User: What surface does this minibinder cover on its target, the UDP-4-amino-4,6-dideoxy-N-acetyl-beta-L-altrosamine N-acetyltransferase from Selenomonas?

Target: MLKHGKYSLHPIRQEDLSTLLEWRNSERIASEMLTSHEITWEEHEAWFQRLRRHDPLRHFVFCYEDRAISYMGFSDWDEENKRCSSSSYIGAVTDVPIDAGLFVDYLGLEYIFSRTEINKVWSYVFAHNKRAYKLNLLLGYKEEGYLRQHFLQHGEFQDVHVIGILRSEWQREKERLDHLYGGAEV

Starting binder: MLNKDKNGAHFEVLKKLVKEYVDKIVSIFLRHEKEGTLTEENQEHFKLQFEYLGDSVKEEIEYIKRLAEK

Backbone model:
Amino acid sequence: MLKHGKYSLHPIRQEDLSTLLEWRNSERIASEMLTSHEITWEEHEAWFQRLRRHDPLRHFVFCYEDRAISYMGFSDWDEENKRCSSSSYIGAVTDVPIDAGLFVDYLGLEYIFSRTEINKVWSYVFAHNKRAYKLNLLLGYKEEGYLRQHFLQHGEFQDVHVIGILRSEWQREKERLDHLYGGAEV
Amino acid sequence: MLNKDKNGAHFEVLKKLVKEYVDKIVSIFLRHEKEGTLTEENQEHFKLQFEYLGDSVKEEIEYIKRLAEK
């Protein structure tokens, strides 16, 4: 378990499944998918068993004051090239601090660069998602590309930013952020 | 306004969260100013934090409006 102030990150546990399912089936998350069918408990539990067998310690729940508020996960795991992709979302819809997204990614990066041999974390960010792009800039991610009409989402083609951060860059950025936010927990 | 009491509650929560965020970053800024540790890089970081706040508020307002239009 990793912590920063009132925030914490822990691997997905059996007791987290109902909350994760509620988020997946919630209007806020489902409205971004428009064609999603409601996920059954059986489908969701099968998904969790696959994660436990094949992707241990790559999928997490992020908490504020012990209340689960976000999912964080790592995919596209490439042991040879020492890189992976990341994704996260805020699942909770009430009483989520505005800086929660910064710290879920802060703890995710600290986990990956302190506990694994991964050298690079990369991500796609939709061009229309200016908030997420700025959030990644606050963490020190760098733009590596812009992919035109890369995804078809809800009947419309979407551009994406390709962003990334290296182990050596995170070592410096973490030090800067820790110095800057040294009184943030108060 | 289609659900006045429900929309009012959502905006009160948003107002509280905005105040908490602003109070936090202003407190950090003032501490660094007093200590003489406010670098140019840190000033740019605070500017980006306010831009991030603006986008966060815009997204939440749009979400609240979608709830009212169902």

Model: Its two helices cover the target's loop around I98 and the helices bearing L138, L180 and Y181, a hydrophobic surface bordered by charges. All structures and binding outcomes here are computed predictions, not measurements.

User: Would the starting binder bind better or worse after L to I at position 17 and Y to N at position 21?

Model: Far worse, by prediction. Binder L17 and Y21 flank target I98, and the variant cannot be placed reliably. Lost hydrophobic cover is plausible, though neither substitution is isolated.

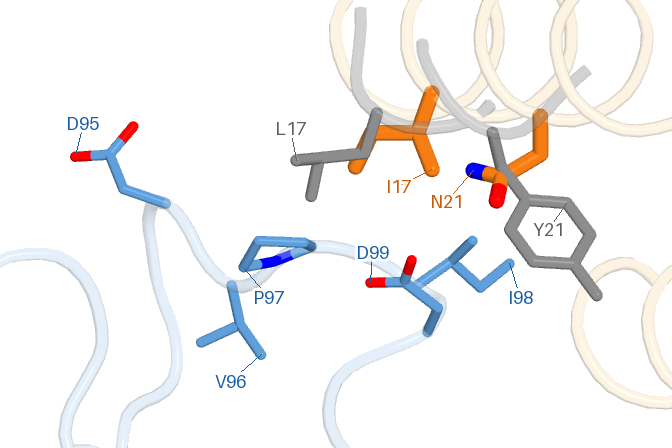
L to I at position 17 and Y to N at position 21 near target I98, with old side chains gray, new ones orange and target residues blue. Here and below, any dashes link polar atoms that lie close in one sampled model; the text counts only contacts that most of the models share.

User: What consequence does K to R at position 70 have?

Model: Essentially none for predicted binding. Either positive side chain forms a salt bridge with target E27.

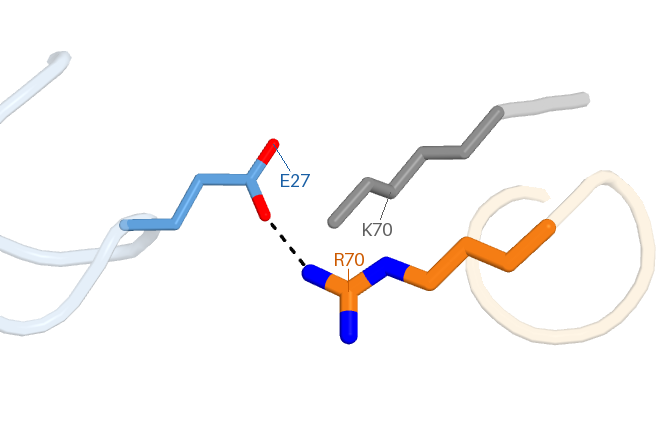
K to R at position 70, beside target E27.

User: Is R to H at position 66 neutral?

Model: Yes, in the predictions. Histidine hydrogen-bonds to target E27 where arginine has no stable partner, but this brings no evident benefit.

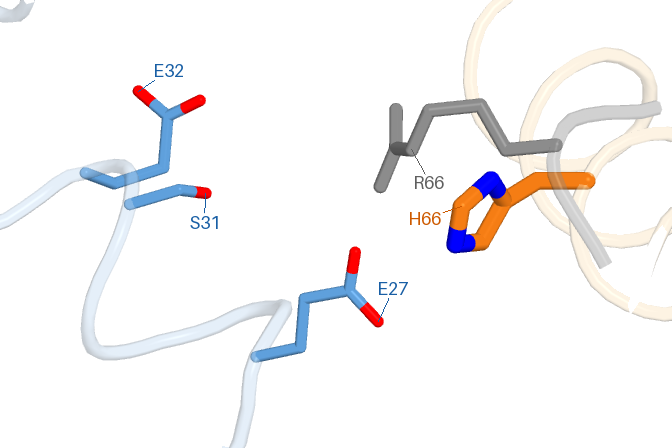
R to H at position 66, with target E27, S31 and E32.

User: Is binding better or worse with L to Y at position 48, D to Q at position 55 and E to Y at position 59?

Model: Far worse, as modelled. Position 48 keeps target L138 but loses K134 and L137, while removing the acids ends salt bridges to target K134 and R131. Both packing and charge pairing probably suffer.

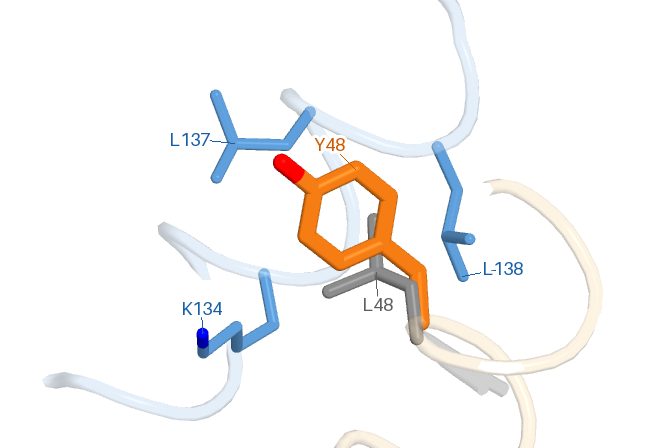
L to Y at position 48, with target K134, L137 and L138.

User: What does K to Y at position 24 do?

Model: Predicted binding weakens. Tyrosine rests against target Y181, which apparently cannot repay the loss of lysine's salt bridge to target D99.

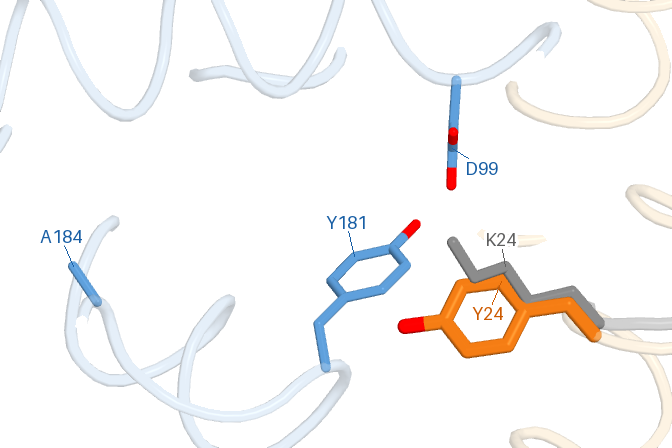
K to Y at position 24, near target D99 and Y181.

User: Is it neutral to combine E to D at position 41, E to A at position 59 and R to K at position 66?

Model: No, it is predicted to be detrimental. The shorter binder residues D41 and A59 lose salt bridges to target R176 and R131 respectively, probably for lack of reach. Position 66 still has no lasting contact.

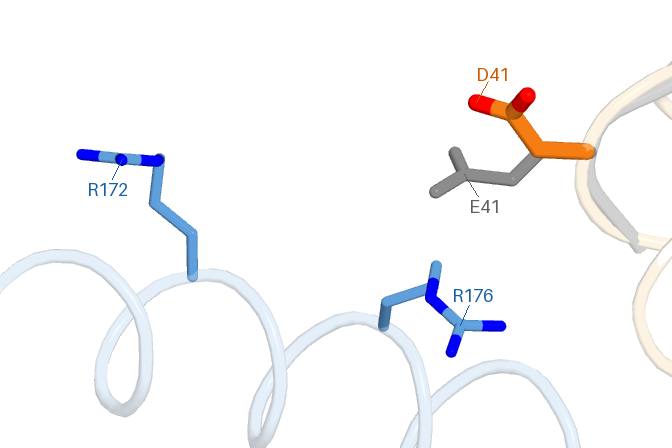
E to D at position 41, near target R172 and R176.

User: Would Q to A at position 49 help or hurt?

Model: It is predicted to help, and this variant becomes the current lead. Alanine gives up a hydrogen bond to target Y181 and most contact with L138, but binder I25 now meets target Y181, and binder Y52 hydrogen-bonds to target R131. Removing glutamine may let its neighbours settle.

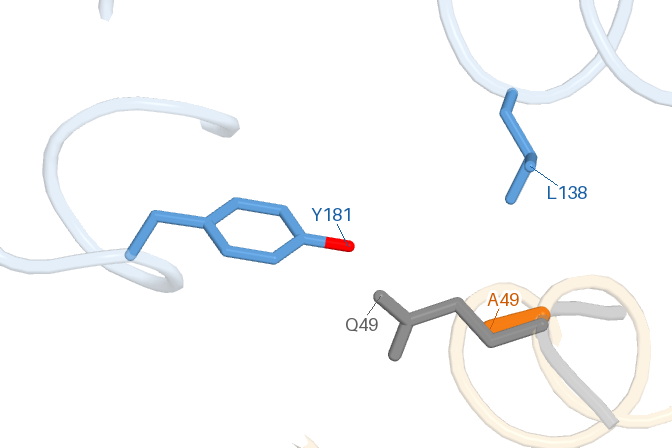
Q to A at position 49, with target L138 and Y181.

User: What follows from L to V at position 48, A to Y at position 49 and D to S at position 55?

Model: Computed binding stays about level with the current lead. Valine loses target L137, and serine trades the salt bridge with target K134 for a hydrogen bond to R131. Tyrosine reaches target L102, L138 and Y181 as the binder shifts, perhaps compensating.

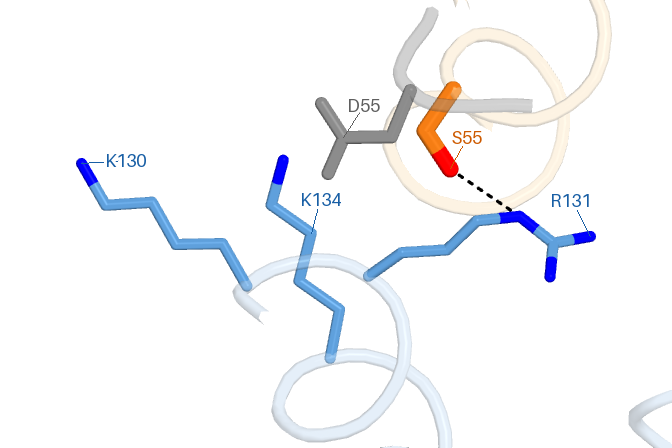
D to S at position 55, with target K130, R131 and K134.

User: Are H to D at position 45 and L to M at position 48 neutral together?

Model: No, modelled binding is weaker. Aspartate forms a salt bridge with target R176 but loses histidine's contacts with target L138 and Y181, and methionine loses target K134. The new charge pair seems a poor exchange.

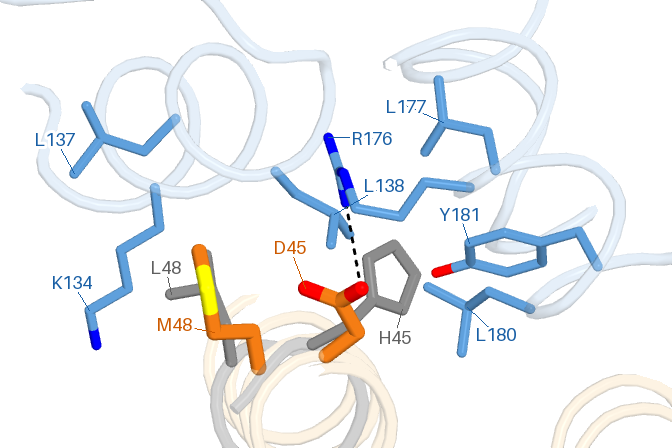
H to D at position 45 and L to M at position 48, near target L138, R176 and Y181.

User: Better or worse after Y to I at position 21, Y to L at position 52 and D to E at position 55?

Model: Far worse in the prediction, with no dependable bound arrangement. In the current lead, both tyrosines contact target I98 and the aspartate pairs with target K134. Losing both rings may undermine the central packing.

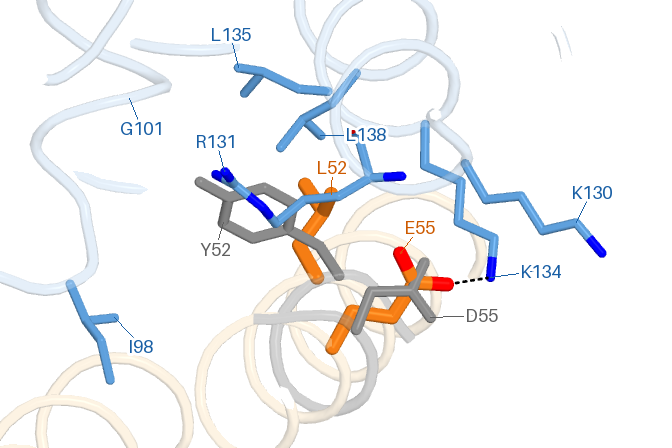
Y to L at position 52 and D to E at position 55, near target I98, R131 and K134.

User: What is the effect of A to P at position 49 with R to Y at position 66?

Model: Binding is expected to be far weaker. Proline contacts target L138 and L180 but probably distorts the binder's second helix. Tyrosine also forfeits the salt bridge that binder R66 makes with target E27 in the current lead.

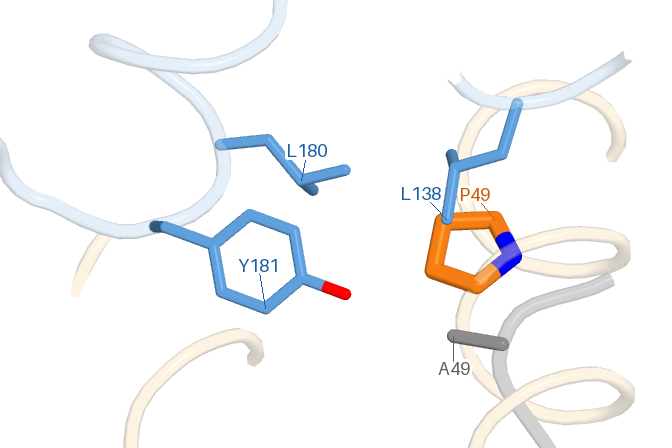
A to P at position 49, with target L138, L180 and Y181.

User: Is I to N at position 28 plus E to T at position 59 neutral?

Model: No, it lowers predicted affinity. Asparagine keeps target L180 but loses Y181, and threonine loses the salt bridge to target R131. A polar amide probably suits that hydrophobic patch poorly, though either substitution could be responsible.

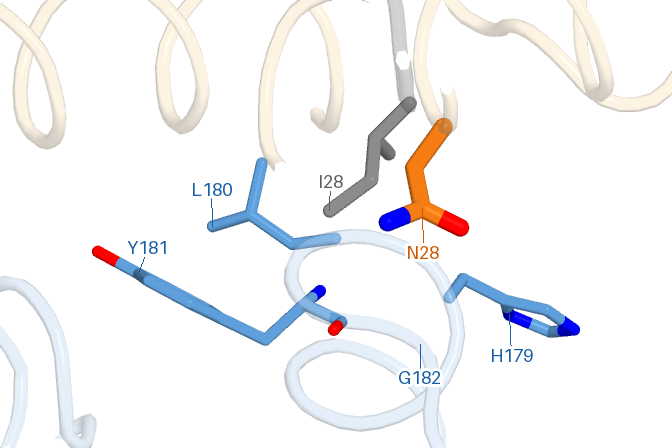
I to N at position 28, near target L180 and Y181.

User: Would Y to F at position 21 and Y to R at position 63 bind better or worse?

Model: Worse, the predictions suggest. Phenylalanine preserves contact with target I98 and D99. Arginine replaces packing against target R28 and V93 with a hydrogen bond to the V93 backbone, so the lost ring may be the cost.

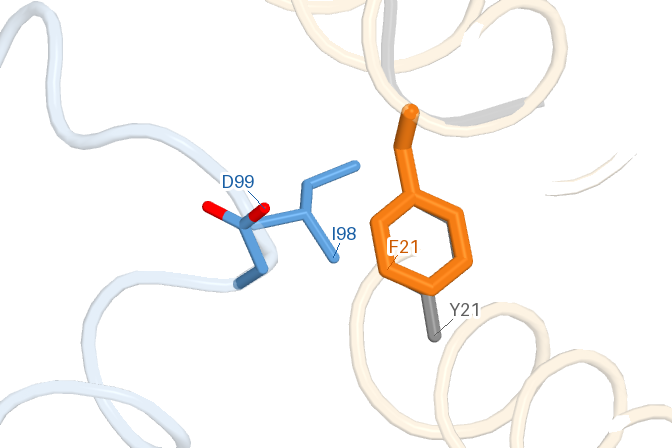
Y to F at position 21, beside target I98 and D99.

User: What consequence do V to D at position 13 and I to L at position 28 have?

Model: Predicted binding strengthens, making this variant the current lead. Where valine only grazes target D95, aspartate hydrogen-bonds to its backbone, despite their like charges, and contacts target T94. Leucine keeps target Y181 but loses L180. A firmer hold on the loop may explain the gain, but the substitutions are not separated.

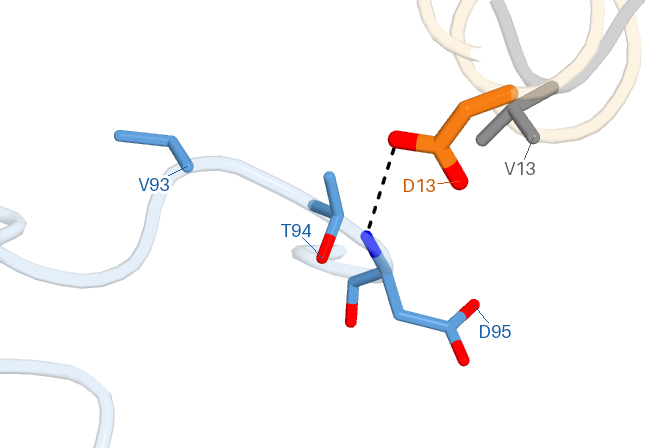
V to D at position 13, with target V93, T94 and D95.

User: Are F to Y at position 29, N to Y at position 42 and G to A at position 54 neutral?

Model: No, they are predicted to be beneficial, and all carry forward. Position 42 keeps target L180 and adds packing and a hydrogen bond with H179. The other two have no stable target contact, though alanine may steady the helix, so the credit belongs to the set.

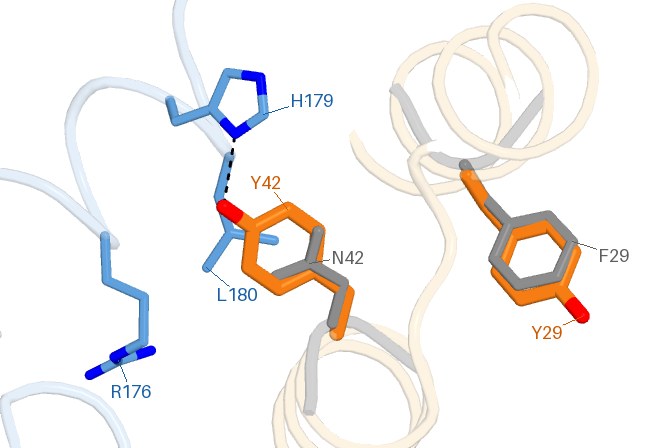
N to Y at position 42 and F to Y at position 29, with target H179 and L180.

User: Better or worse with Y to F at position 52?

Model: Neither; predicted binding is similar. The hydrogen bond to the backbone of target I98 disappears, but the ring still lies against target I98, R131, L135 and L138, suggesting it matters more than the hydroxyl.

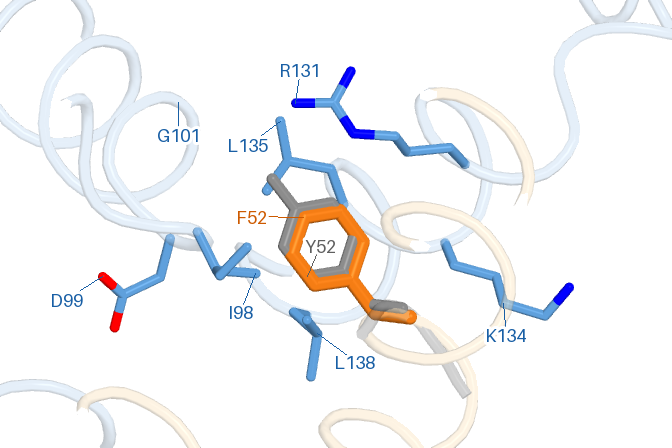
Y to F at position 52, among target I98, R131, L135 and L138.

User: What do H to L at position 10 and K to E at position 58 do?

Model: Modelled binding hardly changes. Either residue at position 10 only brushes target V93 and T94, and neither at 58 holds a target contact.

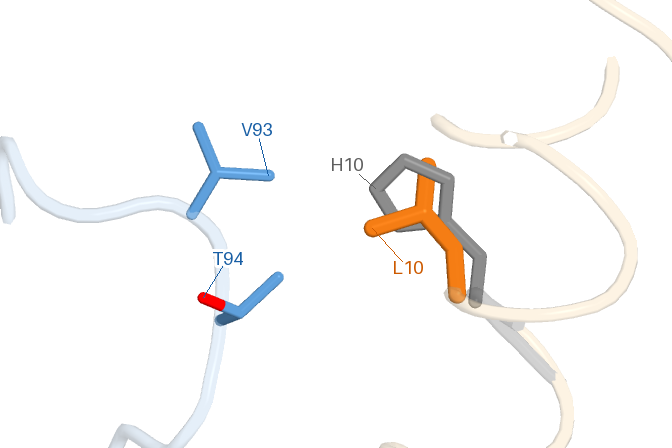
H to L at position 10, near target V93 and T94.

User: Which design is best overall?

Model: The one carrying D13, L28, Y29, Y42, A49 and A54. It is predicted to bind far better than the start, with a confidently modelled interface.

Final binder: MLNKDKNGAHFEDLKKLVKEYVDKIVSLYLRHEKEGTLTEEYQEHFKLAFEYLADSVKEEIEYIKRLAEK

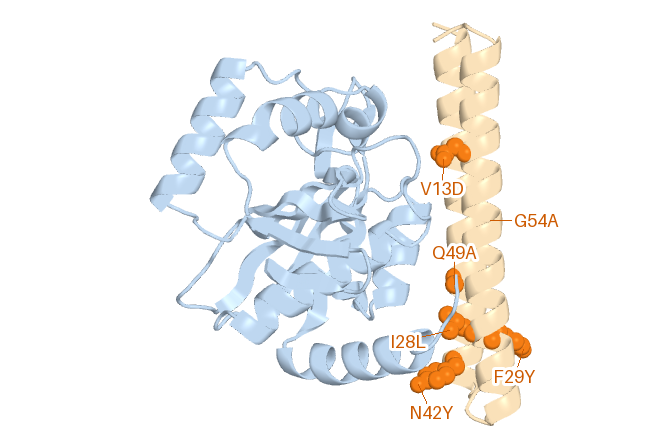
The final complex, with the target pale blue, the binder pale orange and side chains that differ from the start as orange spheres.

User: What does this target want from a binder?

Model: The predictions favor hydrophobic cover for target I98 and L138, using binder L17, Y21, L48 and an aromatic ring at 52. Around target H179 to Y181, they favor binder H45, a hydrophobic residue at 28 and, as part of a combined change, Y42. Alanine beats glutamine at binder position 49, though tyrosine is tolerated alongside other substitutions.

At the edges, they favor binder K24 opposite target D99, acids at binder positions 55 and 59 facing target K134 and R131, and possibly binder D13 against the loop backbone. They argue against proline in the second helix, small polar replacements for packing residues, and removing those salt bridges without compensating contacts. Most of these preferences are inferred from grouped substitutions.